# Tuning a nanobody against a VOC family protein

Our target was a bacterial VOC family protein.

Target sequence: MFSYATLGSNNLDKSVAFYLELLKEQGAKTLIKMDRIVFIGKSMQSPMLAICIPYNKEPATPGNGTMLSIAPGSKEKVDELYHKAIALGARCEGAPGQRIPNTFYGAYVRDLDGNKLCFNHFG

Starting nanobody, numbered sequentially along its chain: QVQLVESGGGVVQPGRSLRLSCAASGFISSTAIMGWYRQAPGKQRELVASIWKAIDSKNYADSVKGRFTISRDNSKNTMYLQMNSLKPEDTAVYYCATFSYDSSKKRSYSHWGQGTQVTVSS

Computed backbone of the complex, before any changes:
Amino acid sequence: MFSYATLGSNNLDKSVAFYLELLKEQGAKTLIKMDRIVFIGKSMQSPMLAICIPYNKEPATPGNGTMLSIAPGSKEKVDELYHKAIALGARCEGAPGQRIPNTFYGAYVRDLDGNKLCFNHFG
Amino acid sequence: QVQLVESGGGVVQPGRSLRLSCAASGFISSTAIMGWYRQAPGKQRELVASIWKAIDSKNYADSVKGRFTISRDNSKNTMYLQMNSLKPEDTAVYYCATFSYDSSKKRSYSHWGQGTQVTVSS
């Protein structure tokens, strides 16, 4: 369904390093590298994350109401990704927890540029 | 099979210092991320400081910047947290943690110590 999503960055190299390390187990690698945008993902046939300097060259800011969520495969992996993200410099927006009984387990962070992320598991 | 053991906790008065140690047994990758977390009663576990070994990059929680220093002694496979100017709000159980990736199994691993209590009270 999705081809890719973009996240704005104020330091492209740092943001790319953050996501490559964070999502190693999910198979993340650099797929396409260009001057202001880098595509990260498992393959070109799977959804990709594109880290970019904004086209208008103004500072990147988080979009109000925008969030990307990553499903690492279990509640334990949600906990691991959350703590790893924080150790890599993300900021907490919600510690891991059962948000909806029997349905949704999630954790929330802001990346190095304030973009909101969720790590989730349906169950 | 990494094991992490914290030491150096105790009861101290505000304004004093403590040095925490995290001794690791077993292999820790040169690309591992290591860190100190803390948890106070009724609160969620929070990062205090971290080191990303691959690029020797350090991060600190805002509440401890300028007071705490994270460091490593590679010869002893030990990580340290120097805690200066301690405040009552620093009272917590402190945990060391490591996050690594095993490329042969294509799996991430996290390891946590048992924790060491730090109590700052007048």
């Amino acid at each position: 369904m999705f081809s890719y999503a973009t996240l704005g960055s104020n330091n492209l190299d740092k943001s790319v390093a953050f996501y490559l390390e964070l999502l190693k187990e999910q198979g993340a690698k650099t797929l396409i590298k260009m001057d202001r945008i880098v595509f990260i993902g498992k393959s070109m046939q799977s959804p990709m994350l594109a880290i970019c300097i904004p086209y208008n060259k103004e500072p990147a800011t988080p979009g109000n109401g925008t969030m990307l969520s990553i499903a690492p495969g279990s509640k334990e992996k949600v906990d691991e990704l959350y703590h790893k993200a924080i150790a890599l410099g993300a900021r907490c927006e919600g510690a891991p927890g059962q948000r909806i009984p029997n349905t949704f387990y999630g954790a929330y962070v802001r990346d190095l540029d304030g973009n909101k992320l969720c790590f989730n598991h349906f169950g | 099979q990494v094991q992490l053991v914290e030491s150096g906790g105790g009861v101290v008065q505000p304004g004093r210092s403590l040095r925490l140690s995290c001794a690791a047994s077993g292999f820790i990758s040169s690309t591992a991320i290591m860190g100190w977390y803390r948890q106070a009663p009724g609160k969620q576990r929070e990062l205090v400081a971290s080191i990303w070994k691959a690029i020797d990059s350090k991060n600190y929680a805002d509440s401890v910047k300028g007071r705490f220093t994270i460091s490593r002694d590679n010869s002893k496979n030990t990580m340290y947290l120097q805690m200066n100017s301690l405040k009552p709000e620093d009272t917590a159980v402190y945990y060391c943690a490591t996050f690594s990736y095993d490329s042969s199994k294509k799996r991430s691993y996290s390891h946590w110590g048992q924790g060491t209590q730090v109590t700052v009270s007048s």

Every structure and every verdict on binding here came from prediction, not measurement.

## 1. Ser57Gln

The first candidate carried the swap Ser57Gln in the binder's CDR2, and predicted affinity held level. Serine had made no lasting contact, and the longer glutamine only grazed target Leu88, apparently too little to matter. The template, meaning our best design so far, remained the starting nanobody.

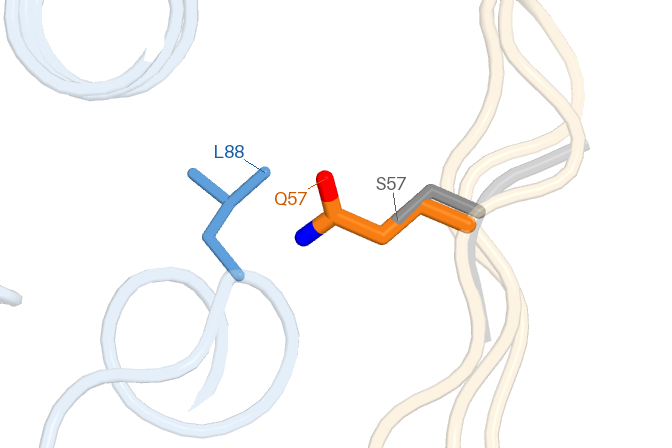
Ser57Gln near target Leu88, with the old side chain in gray, the new one in orange and the target in blue. These views use one predicted model apiece and draw its polar contacts as dashes; the text counts only contacts that most of the models share.

## 2. Tyr101Glu

With Tyr101Glu in CDR3, predicted affinity fell. The tyrosine had rested against target Lys24, whereas glutamate merely brushed target Glu25, a like charge. Binder Tyr109 gained a contact, but Ile33, Gln44 and Ser108 each lost one. Losing the ring beside the lysine probably hurt, and the swap was dropped.

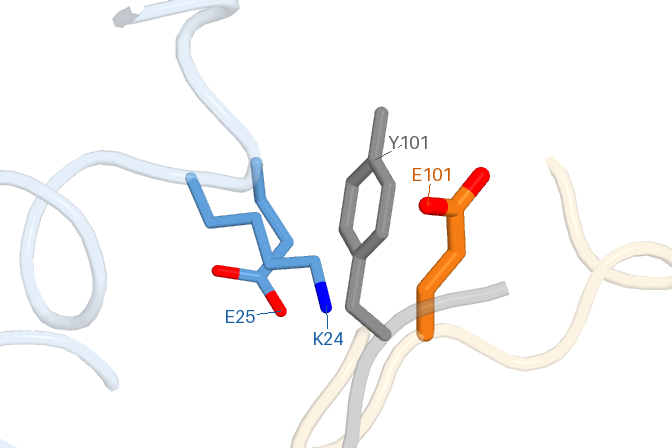
Tyr101Glu beside target Lys24 and Glu25.

## 3. Ser110Thr

Ser110Thr, also in CDR3, raised predicted affinity. Serine had touched target Glu80 and hydrogen-bonded to it; threonine kept the contact without the bond. Elsewhere, binder Trp52 reached target Phe18, while binder Ile33, Gln44 and Asn59 each gave up an interaction. The extra methyl group may have adjusted the fit, though this mixed exchange offered no clear explanation. This candidate became the template.

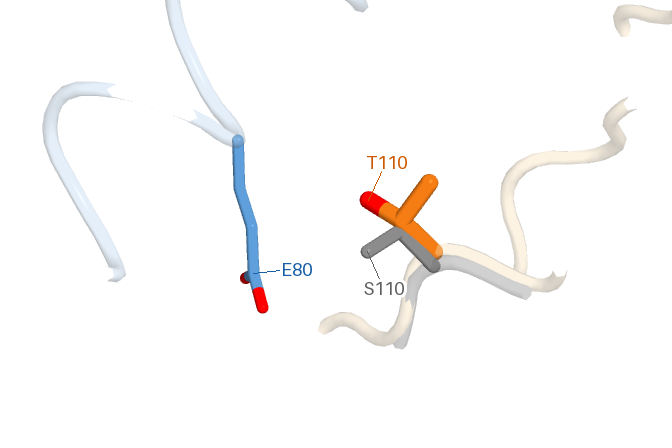
Ser110Thr next to target Glu80.

## 4. Phe99Asp

Next came Phe99Asp in CDR3, and predicted affinity fell sharply. Phenylalanine had lain against His83, Lys84 and Ala87 on a target helix. With aspartate, the binder could not be placed reliably, so we had no new contacts to read. A small, charged group was presumably a poor substitute for a broad nonpolar ring. Phe99 stayed.

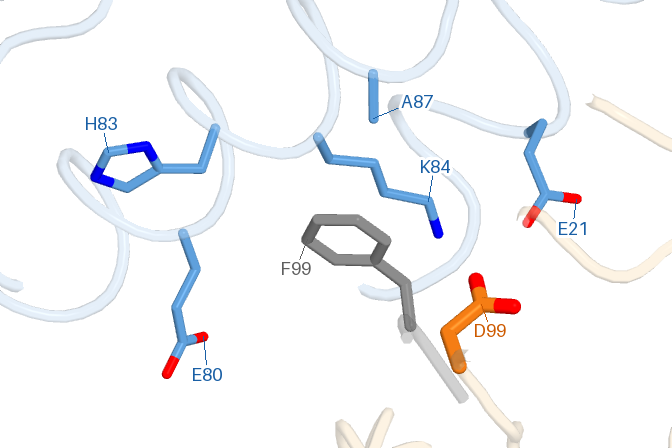
Phe99Asp among target Glu21, Glu80, His83, Lys84 and Ala87.

## 5. Lys53Ser

Predicted affinity rose with Lys53Ser in CDR2. Neither the long, positive lysine nor the small, neutral serine touched the target consistently, so contacts did not explain the gain. The swap joined Ser110Thr in the template.

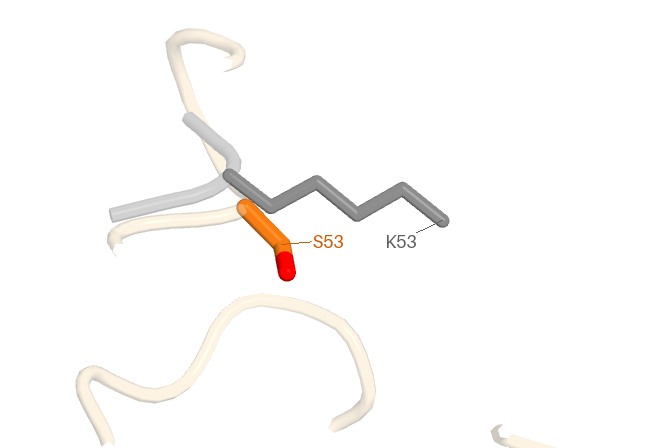
Lys53Ser, with no target residue near enough to draw.

## 6. Ser108Lys

Back in CDR3, Ser108Lys lowered predicted affinity. Serine had sat against target Glu25, while lysine reached target Glu80 instead and formed a salt bridge. An exposed charge pair must pay for shedding water and restraining a flexible side chain, and this one may not have made up for the lost contact. The template kept serine.

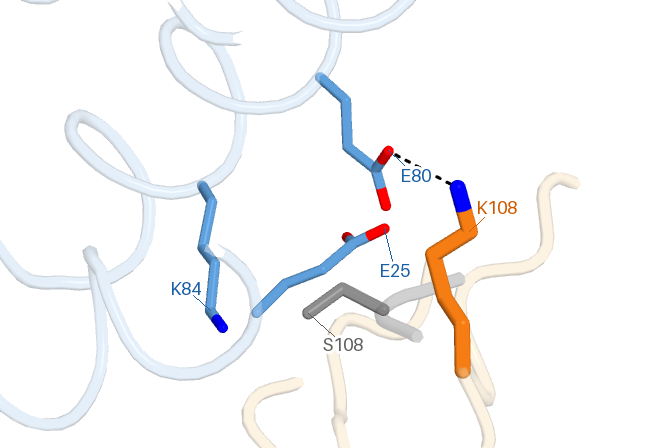
Ser108Lys with target Glu25, Glu80 and Lys84.

## 7. Trp52Ile

Trp52Ile in CDR2 brought a steep fall in predicted affinity. Tryptophan had spanned target Ala17, Phe18, Glu21 and Leu88, linking two helical stretches. Isoleucine only skimmed Leu88, although binder Ile33 regained target Lys84. Being hydrophobic was apparently not enough without the breadth of the indole ring, and the candidate was set aside.

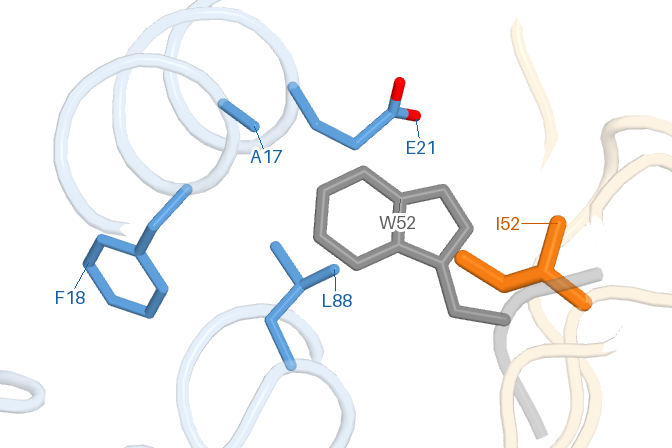
Trp52Ile facing target Ala17, Phe18, Glu21 and Leu88.

## 8. Ser50Ile

When CDR2 took Ser50Ile, predicted affinity fell a long way. Serine had nestled against target Ala87 and hydrogen-bonded to its backbone. The isoleucine candidate yielded no trustworthy arrangement of the complex. The missing hydroxyl, the added bulk or both could have been responsible. Ser50 was retained.

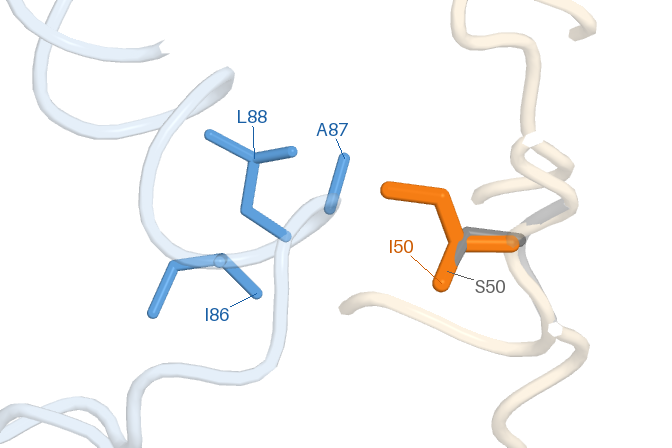
Ser50Ile laid onto the earlier design's pose, near target Ile86, Ala87 and Leu88.

## 9. Ser108Arg

Predicted affinity fell with Ser108Arg. Where serine had simply touched target Glu25, arginine made salt bridges to both Glu25 and Glu80, but also pressed against the target's positive Lys77. Repulsion may have contributed. Since lysine had also lost ground, the broader inference was that long, positive side chains suited this spot poorly. The template stood.

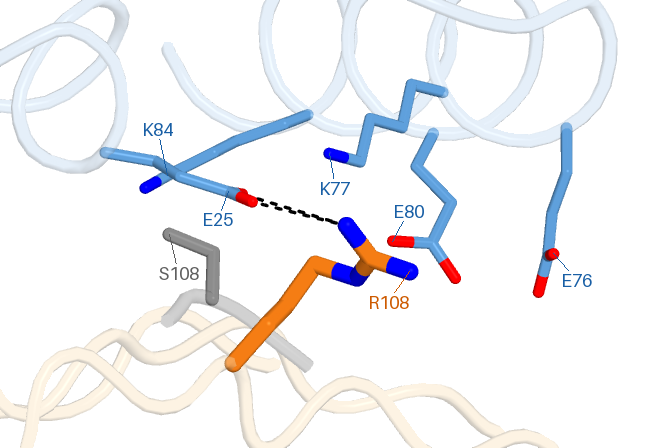
Ser108Arg among target Glu25, Glu76, Lys77, Glu80 and Lys84.

## 10. Arg107Ala

One position earlier in CDR3, Arg107Ala left predicted affinity essentially unchanged. In this template, arginine lay near the like charge of target Lys77; alanine made only a glancing contact with target Glu25. Any relief from repulsion may have been offset by weaker attraction to that glutamate. The swap was not carried forward.

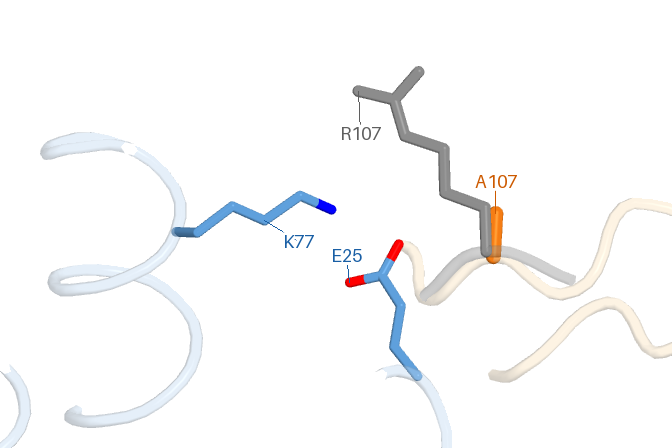
Arg107Ala with target Glu25 and Lys77.

## 11. Ile28Thr + Trp52Ile

This candidate combined Ile28Thr + Trp52Ile, and predicted affinity fell. Binder position 28, in CDR1, had no stable contact with either side chain. Ile52 leaned on target Leu88 but lost tryptophan's reach to Ala17, Phe18 and Glu21, while binder Ile33 again met target Lys84. Since Trp52Ile alone had been harmful, it was the likely cause. Neither swap was kept.

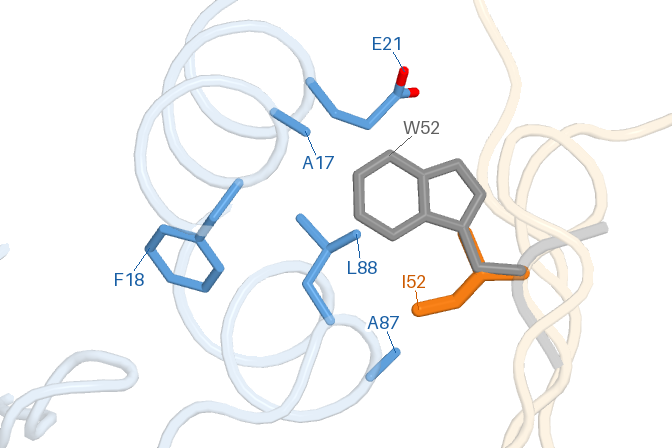
Trp52Ile with target Ala17, Phe18, Glu21, Ala87 and Leu88.

## 12. Ala32Asp + Ile55Met

With Ala32Asp + Ile55Met, predicted affinity rose. Position 32 in CDR1 made no regular contact before or after. In CDR2, methionine settled against target Ala17, where isoleucine had found no steady partner. Its longer, flexible side chain may have extended the nonpolar patch around binder Trp52, but neither swap was tested alone, so the credit belonged to the pair. Both entered the template.

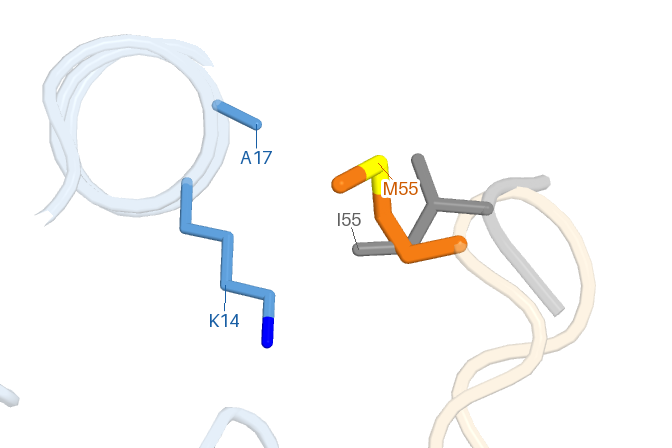
Ile55Met near target Lys14 and Ala17.

## 13. Ala54Ser

Ala54Ser in CDR2 made no appreciable difference to predicted affinity. Neither residue engaged the target steadily, so the added hydroxyl seemed to have nothing to offer. Binder Thr110 lost touch with target Glu80 at no evident cost. The template kept alanine.

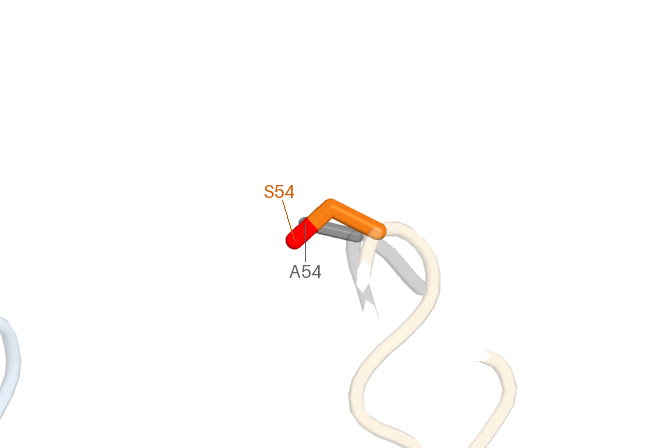
Ala54Ser, with no target residue within drawing range.

## 14. Phe99Tyr

Phe99Tyr sent predicted affinity down sharply. Tyrosine preserved the contacts with target His83, Lys84 and Ala87 and even added a hydrogen bond to the His83 backbone, while binder Thr110 lost target Glu80. Those changes hardly explained so large a fall. Taken with the aspartate result, it suggested that this site tolerated polar groups badly, perhaps because they had to give up water. Phenylalanine remained.

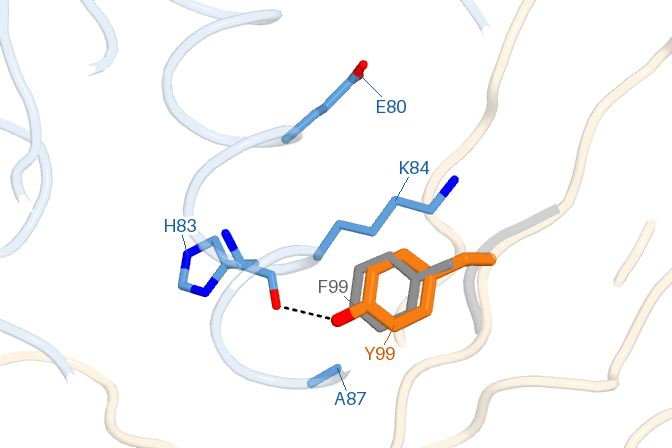
Phe99Tyr alongside target Glu80, His83, Lys84 and Ala87.

## 15. Ile28Thr

Tried alone, Ile28Thr left predicted affinity about where it was. Again, neither side chain held a target contact. Elsewhere, binder Met55 reached target Lys14, and binder Lys65 came near the like charge of target Arg91. These shifts were apparently minor or offsetting, and the template did not change.

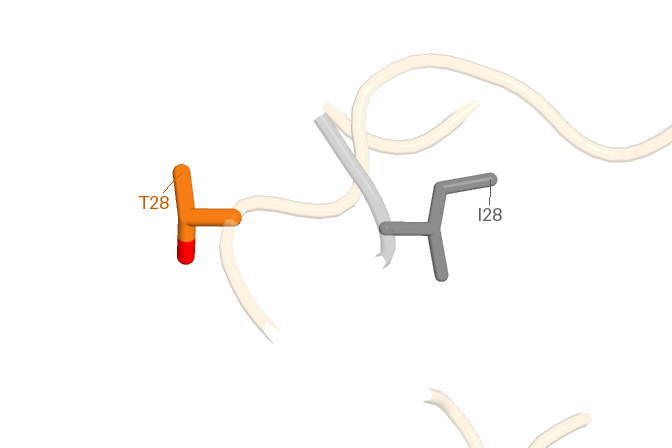
Ile28Thr, with the old binder laid onto the new pose and no target residue close enough to show.

## 16. Tyr101Arg

A large fall in predicted affinity followed Tyr101Arg. Arginine scarcely reached target Lys24, against which tyrosine had rested. Binder Met55 gained target Lys14, and binder Ser108 hydrogen-bonded to target Glu25, without making up the loss. Both charges had now fared poorly at position 101, suggesting that the neutral aromatic face was what mattered. Tyr101 stayed.

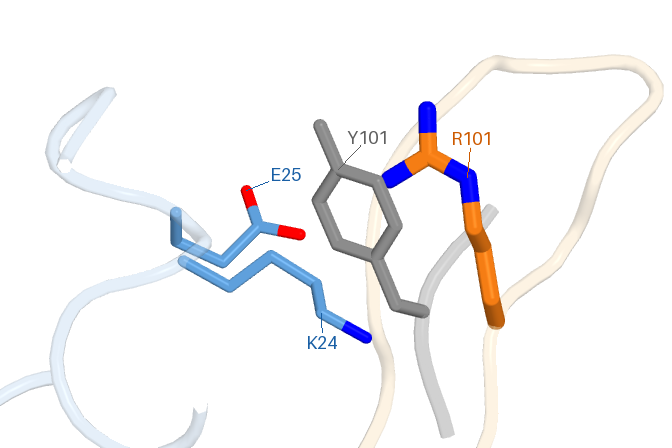
Tyr101Arg beside target Lys24 and Glu25.

## 17. Met55Thr + Ser108Asp

Predicted affinity fell steeply with Met55Thr + Ser108Asp. In the template, Met55 had touched target Ala17 and Ser108 target Glu25; the candidate gave no dependable pose. Threonine may have been too short, or aspartate repelled by nearby target glutamates, but the two effects could not be separated. Both swaps were discarded.

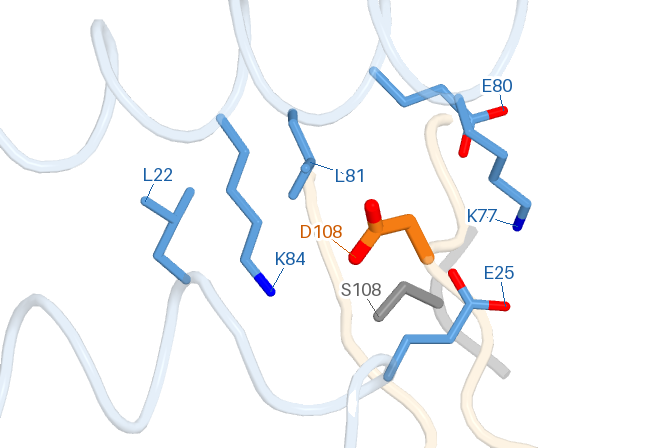
Ser108Asp laid onto the earlier design's pose, among target residues including Glu25, Lys77, Glu80 and Lys84.

## What this target wanted from a binder

The best design was candidate 12, carrying Ala32Asp + Lys53Ser + Ile55Met + Ser110Thr. Its predicted affinity stood far above that of the start, and its interface was modelled with moderate confidence.

Final sequence: QVQLVESGGGVVQPGRSLRLSCAASGFISSTDIMGWYRQAPGKQRELVASIWSAMDSKNYADSVKGRFTISRDNSKNTMYLQMNSLKPEDTAVYYCATFSYDSSKKRSYTHWGQGTQVTVSS

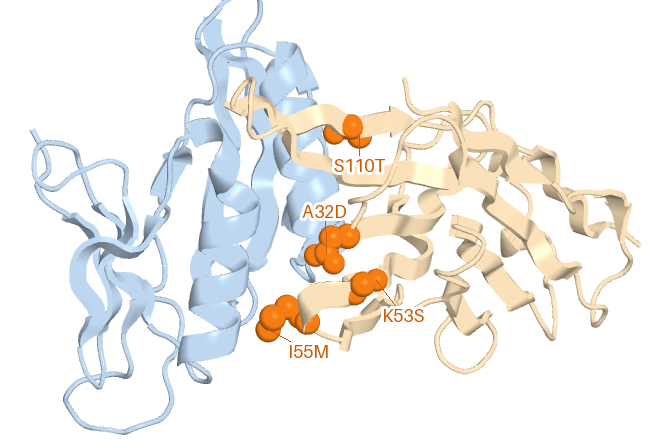
The whole final complex, with the target pale blue, the binder pale orange and side chains that differ from the start as orange spheres.

The predictions favored an aromatic core on the binder, laid against the target's helices. Trp52 supplied a broad ring across target Ala17, Phe18, Glu21 and Leu88. Phe99 set a nonpolar ring on target His83, Lys84 and Ala87, and Tyr101 covered target Lys24. The binder's framework residues Tyr37 and Trp112 also met target His83, though they were never varied.

Around that core, the predictions preferred small hydroxyl-bearing side chains on the binder: Ser50 at the backbone of target Ala87, Ser108 by target Glu25 and Thr110 against target Glu80. They also favored binder Met55, at target Ala17, together with Asp32, and they favored Ser53 for reasons the contacts did not reveal.

They argued against shrinking the binder's side chain at 52, adding polarity at 99, putting a bulky hydrophobe at 50, or placing a charge at 101 or a long positive residue at 108. On this surface, a new salt bridge or hydrogen bond was no guarantee that predicted affinity would rise.